Let's begin with the surface this nanobody covered on Bphy_0213, a UPF0250 protein from Paraburkholderia phymatum. It ran from a small polar loop, across the strands at and beside the C-terminus, to a neighbouring helix and the N-terminal stretch. Every structure and binding effect here was computed, and none was measured.

Here is the target: MSPVNESLIDFPCDFPIKVMGKSHPDFQTTIVEVIRQFDGGFDAERVEVRPSSGGNYTGLTVTVRALNREHLDDIYRALTGHPMVKVVL

And here is the starting nanobody: ELQLVESGGGLVQAGGSLTVSCAASGFTLEYDNMGWSRQAPGKERELVAYINYKGKLWYEDTVKGRFTISRDNAKNTLYLQMNSLKPEDTAMYYCARQITERPYAIYWGQGTQVTVSG

Computed backbone of the complex, before any changes:
């Protein structure tokens, strides 16, 4: 994940978030449901999926419509706190 | 002055061990999420090990069981102990800081080269 310069972020914006967790048939659907609590217009078809080489984890890149810094941080906190999620970048 | 300085890289034979270090200054690494990423020539940078501010650990599949991430809060230093090294582990290793209160803000060090010869 590339560094982000907070002083140059123009909200609202589309912001990519990488979410990694143990592989599970419901992982993607569950994460989309979490995102939609914060971004009601979220387009689930734009989710990028990257399974690990050994199949033990799944990485998702979800691009959210971030309204402001607090909104983006709230999304990150919700993902970080989710039991299926190991890393949010 | 905020810095992440990696060290401890070098040339090691396959099957060997190496520890790389990341000295942090300008912040207290204990309170943030920290990680190690690596980048081999011509490839994307990939996260290999991660420790959050509460101590939750994550390892990428190909290093699980061989690599151990840890921190020494007294020295403000992050470590990656690498055992059973393979030529595929050859890469530039980067320390990463993810700020707990602003988790989308991620900072990288300059990296330390690890080369594993067969």
């Amino acid at each position: 994940m590339s560094p982000v310069n907070e002083s140059l972020i123009d909200f609202p914006c589309d912001f990519p978030i990488k979410v990694m967790g143990k592989s599970h048939p419901d992982f993607q659907t569950t994460i989309v449901e979490v995102i939609r609590q914060f971004d009601g217009g979220f387009d689930a078809e734009r989710v990028e999926v990257r399974p690990s080489s050994g199949g033990n984890y799944t990485g998702l890149t979800v691009t959210v419509r971030a309204l402001n810094r607090e909104h983006l941080d709230d999304i990150y906190r919700a993902l970080t706190g989710h039991p299926m999620v190991k890393v949010v970048l | 002055e905020l810095q992440l300085v990696e060290s401890g890289g070098g040339l090691v034979q396959a099957g060997g061990s190496l520890t790389v270090s990341c000295a942090a200054s300008g912040f207290t690494l204990e309170y943030d999420n920290m990680g190690w990423s690596r980048q081999a020539p011509g490839k994307e940078r990939e996260l290999v090990a991660y420790i959050n501010y509460k101590g939750k650990l994550w390892y990428e599949d190909t290093v699980k069981g061989r690599f151990t991430i840890s921190r020494d809060n007294a020295k403000n230093t992050l470590y990656l102990q690498m055992n059973s090294l393979k030529p595929e582990d050859t890469a530039m290793y980067y320390c990463a800081r993810q700020i707990t209160e602003r988790p989308y803000a991620i900072y990288w060090g300059q990296g330390t080269q690890v080369t594993v010869s067969g």

Numbering runs sequentially along each chain, with no antibody scheme. At the outset, the binder's CDR2 lay against the strands, its framework D61 hydrogen-bonded to the polar loop, and CDR3 reached toward the helix. A script chose swaps in the binder, always on the best design so far, which we'll call the baseline.

## Mutant 1

Per the model, Y50W/Q98F/A105R probably impaired recognition of the target. The binder's Y50 had rested on target V87, Q98 had hydrogen-bonded to the backbone of target V88, and A105 had grazed target E6. Phenylalanine's side chain cannot make that hydrogen bond, but the mutant could not be placed reliably, so the cause stayed open.

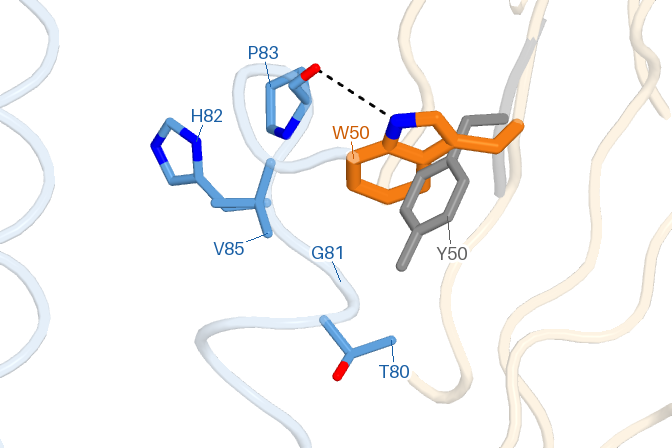
Y50W near target T80, H82, P83 and V85, with the old binder laid onto the new pose, the old side chain gray, the new orange and the target blue. Throughout, dashed lines are the polar contacts of just the one model drawn; the text counts only contacts that most of the models share.

## Mutant 2

R102H/A105L, in CDR3, was likely an improvement. The arginine had formed a salt bridge with target E6, but close to the positive charge of target R69. Histidine instead leaned against R69 and hydrogen-bonded to target D73, while leucine reached target V4, N5 and E6. Less repulsion, fuller packing or both may have helped, and the pair entered the baseline.

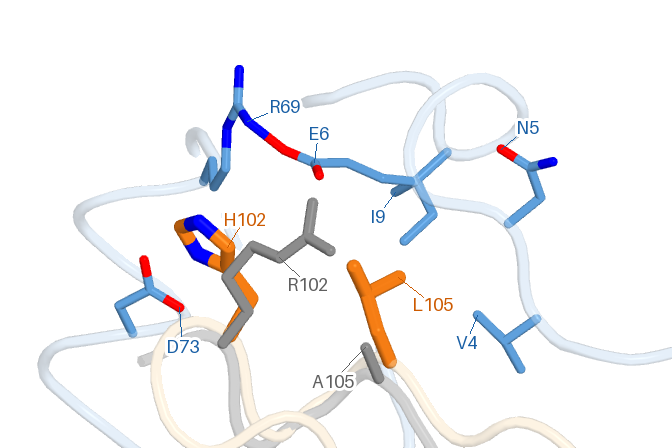
R102H/A105L with target V4, N5, E6, R69 and D73.

## Mutant 3

For W58F/T100S, the prediction was essentially no effect, and the baseline stood. In CDR2, phenylalanine kept tryptophan's contacts with target M20, Y57 and V87 but let go of K86. Binder position 100 had no lasting contact either way. Elsewhere, gains and losses may have cancelled: binder K56 found the backbone of target V85, while binder E44 lost its salt bridge to target R50.

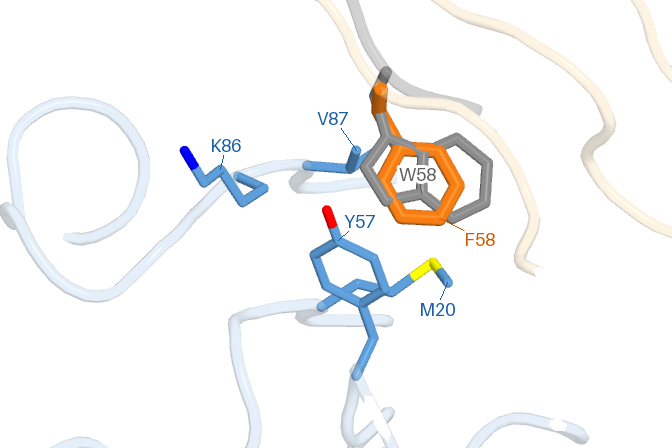
W58F with target M20, Y57, K86 and V87.

## Mutant 4

With W58F alone, the complex was predicted to bind slightly more tightly than the baseline, and the swap was kept. Again the smaller ring sat against target M20, Y57 and V87 without K86, and binder L105 slipped off target N5. One ring apparently sufficed for this hydrophobic patch, though lost contacts hardly explain a gain.

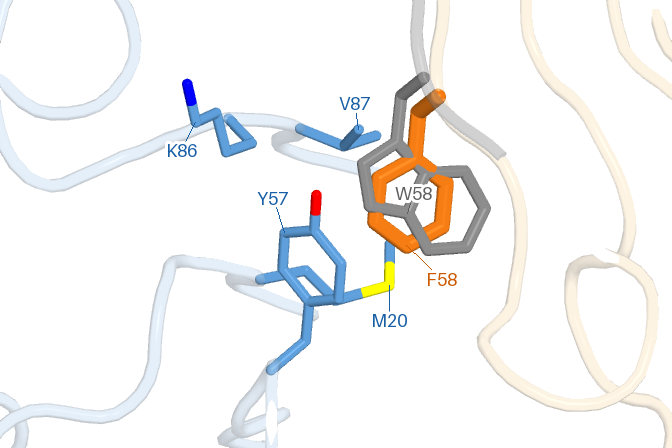
W58F beside target M20, Y57, K86 and V87.

## Mutant 5

According to the model, H102Y/I106W probably impaired recognition severely. The binder's H102 had hydrogen-bonded to target D73, and its I106 had lain against target L89. Two bulkier rings may have crowded CDR3, but no trustworthy arrangement emerged to check that against.

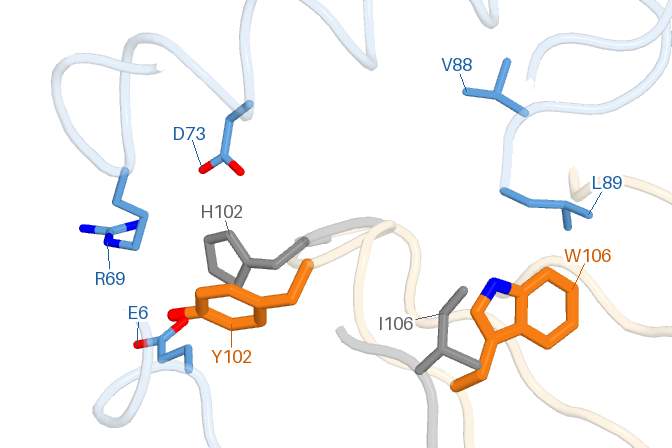
H102Y/I106W with target E6, R69, D73, V88 and L89.

## Mutant 6

I99P/H102R/I106M was likely a slight setback. Methionine still touched target L89, and proline, like its predecessor, made no steady contact. The restored arginine formed salt bridges with target E6 and D73, yet again sat near target R69. That repulsion may have offset the bridges, or proline may have strained the loop.

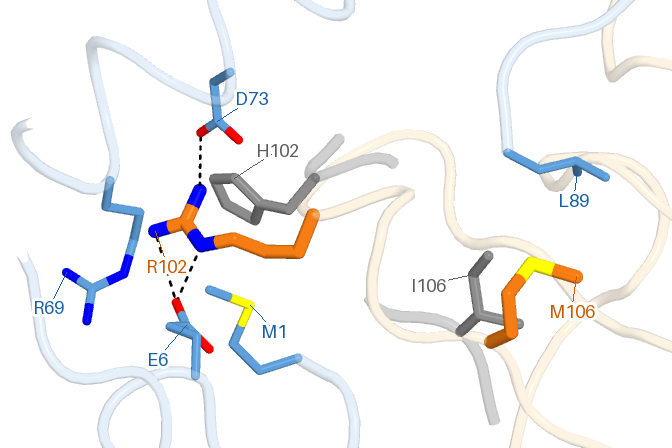
H102R/I106M with target M1, E6, R69, D73 and L89.

## Mutant 7

The forecast for Y104M/L105Y/Y107N was strongly unfavorable. The binder's Y104 had nestled among target I9, F15, R69, L72 and Y76, with binder L105 on target E6 and binder Y107 on target P3. Removing a ring from that largely hydrophobic pocket is a plausible cause, but three swaps and an uncertain placement prevent us from assigning blame.

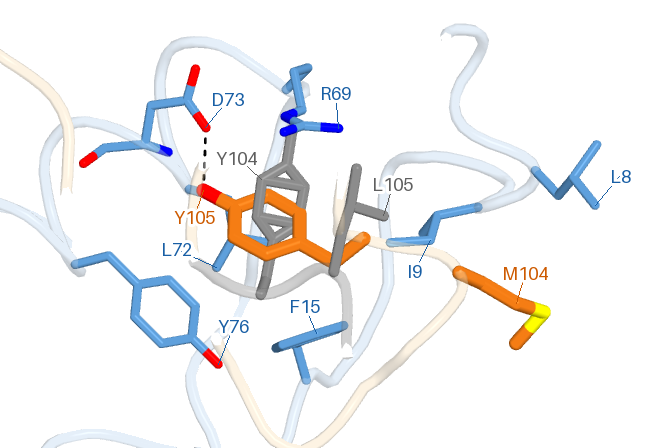
Y104M/L105Y with target I9, F15, R69, L72 and Y76.

## Mutant 8

The K56D variant was expected to bind about as tightly as the baseline, and it was not kept. This CDR2 lysine had been near the like charge of target K86. Aspartate removed that repulsion but found no stable partner, which suggests that charge mattered little here.

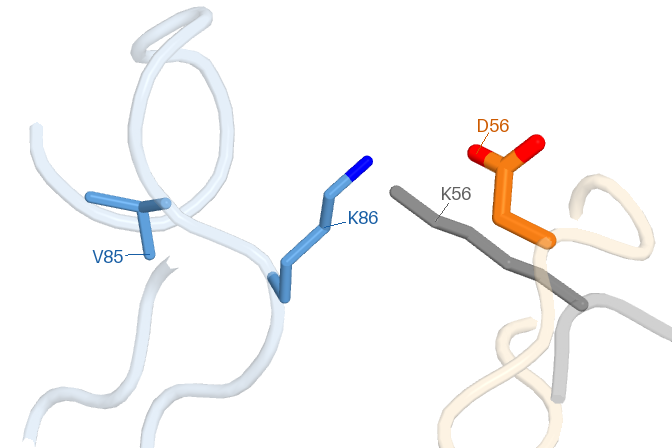
K56D with target V85 and K86.

## Mutant 9

Per the model, Q98R/I106K probably weakened recognition. The binder settled in a different pose. Arginine traded glutamine's bond to the target's V88 backbone for bonds to its P16 and L89 backbones and to Y76, while lysine left target L89 for P3. The new bonds apparently did not repay the loss of the original fit.

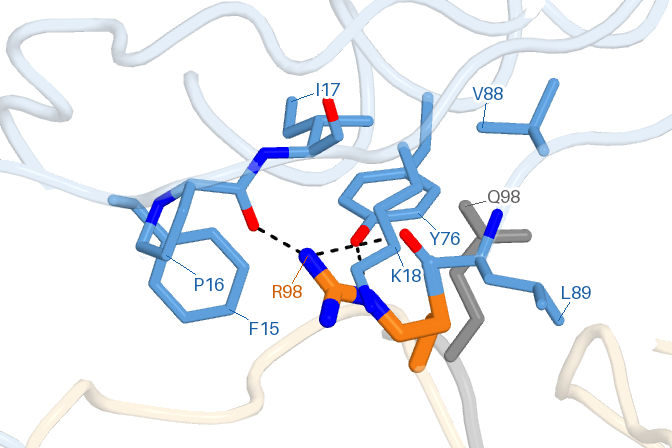
Q98R with target P16, Y76, V88 and L89, the old binder laid onto the new pose.

## Mutant 10

F58Y/L105I/I106N was likely a step backward. Tyrosine retained target M20, Y57 and V87, and isoleucine retained target E6, but asparagine only brushed target L89. A polar amide is a poor partner for leucine, so I106N is the natural suspect, although it was never tested alone.

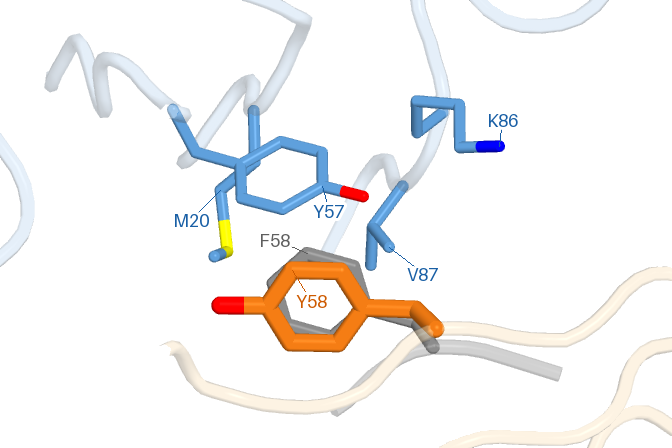
F58Y with target M20, Y57, K86 and V87.

## Mutant 11

F58T/H102D/Y104Q came out as strongly unfavorable in the calculation, which gave no dependable pose. The swaps removed the rings that had faced the target's M20 patch and F15 pocket, and put an acid where histidine had bonded to target D73. Any of these could have hurt.

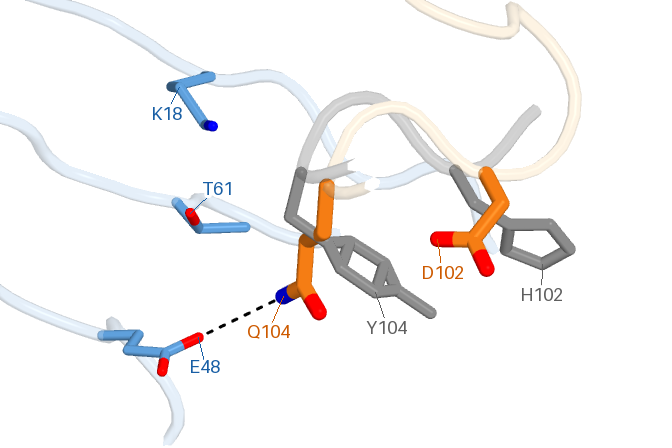
H102D/Y104Q with target K18, E48 and T61, the old binder laid onto the new pose.

## Mutant 12

The L29I/Y31K/P103A variant was predicted to bind far more tightly, and it became the baseline. Neither CDR1 position held a steady contact before or after, and in CDR3 alanine rested on target Y76 just as proline had. The contacts don't explain this gain. Perhaps the loops settled differently, but no single swap can take the credit.

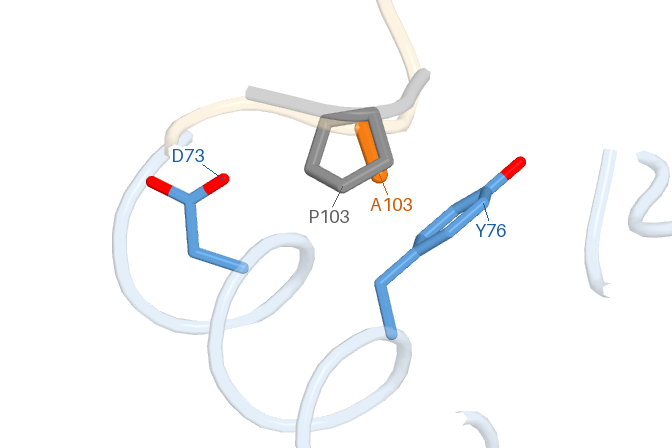
P103A with target D73 and Y76.

## Mutant 13

In the model, N52D/K56D/T100V probably left recognition intact, and the baseline was unchanged. None of these positions engaged the target consistently, before or after. Binder Y104 gained a hydrogen bond to target E6, perhaps balanced by binder E44 approaching the like charge of target E48.

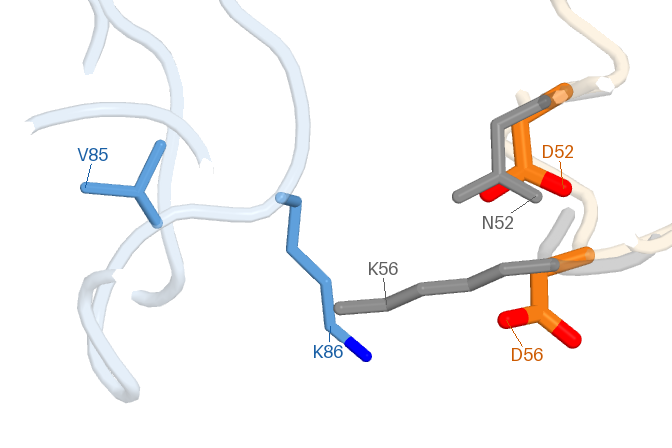
N52D/K56D with target V85 and K86.

## Mutant 14

E101R/A103Y was likely a major setback. Arginine, like the glutamate before it, only skimmed target D73 and R77, while tyrosine kept target Y76 and added T80. Across the interface, however, binder L47 lost target L89 and binder F58 lost target M20. Extra bulk by the helix may have shifted the binder on the strands.

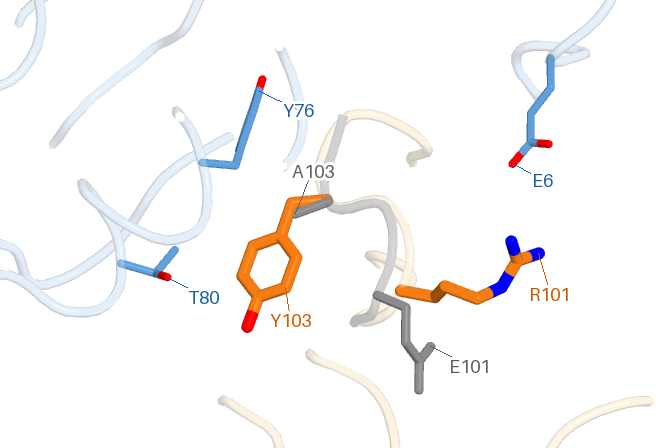
E101R/A103Y with target E6, Y76 and T80.

## Mutant 15

For E30S/I99L/T100V, the prediction was slightly favorable, and all three swaps were kept. These CDR1 and CDR3 positions had no persistent target contact in either form, so any benefit was presumably indirect.

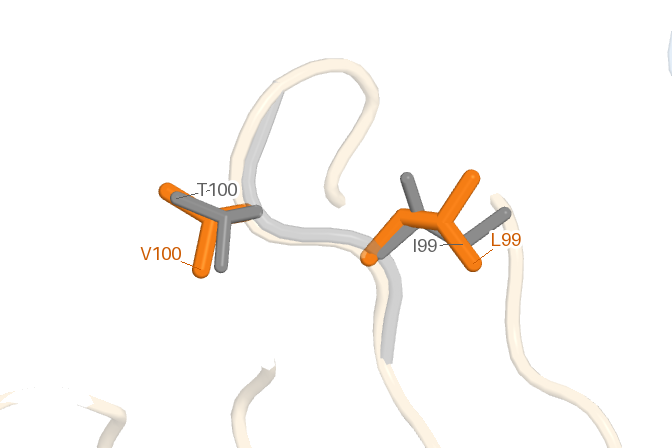
I99L/T100V, with no target residue near enough to draw.

That gave us the best design overall: ELQLVESGGGLVQAGGSLTVSCAASGFTISKDNMGWSRQAPGKERELVAYINYKGKLFYEDTVKGRFTISRDNAKNTLYLQMNSLKPEDTAMYYCARQLVEHAYLIYWGQGTQVTVSG

It carried L29I/E30S/Y31K/W58F/I99L/T100V/R102H/P103A/A105L and was predicted to be far better than the start, with moderate confidence in its modelled interface.

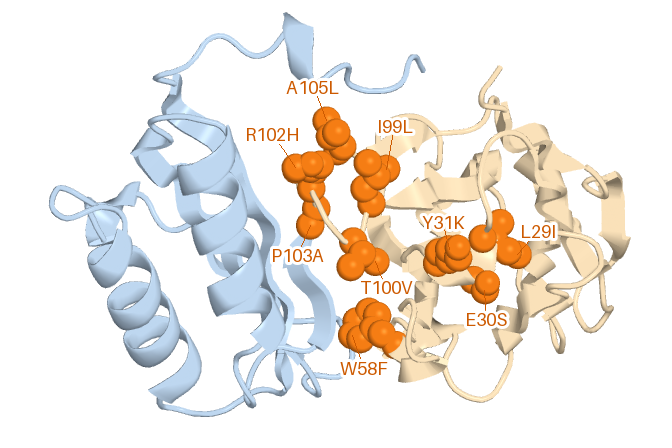
The final complex, with the target pale blue, the binder pale orange and side chains that differ from the start as orange spheres.

So what did this target want? On the strands, the predictions favored hydrophobic packing: binder L47 and Y50 over target V87 and L89, phenylalanine at 58 against target M20, Y57 and V87, and an aliphatic residue at 106 on target L89. They retained two polar anchors, binder D61 at the target's S52–N56 loop and binder Q98 at the target's V88 backbone.

Toward the helix, they favored a binder with histidine at 102 for target D73, a small residue at 103 on target Y76, tyrosine at 104 in the hydrophobic pocket, and leucine at 105 against target V4 and E6. Most swaps came in groups, so the warnings are tentative, but the predictions argued against replacing the binder's Q98 or Y104, putting large rings at 102, 103 or 106, and making 106 polar or charged.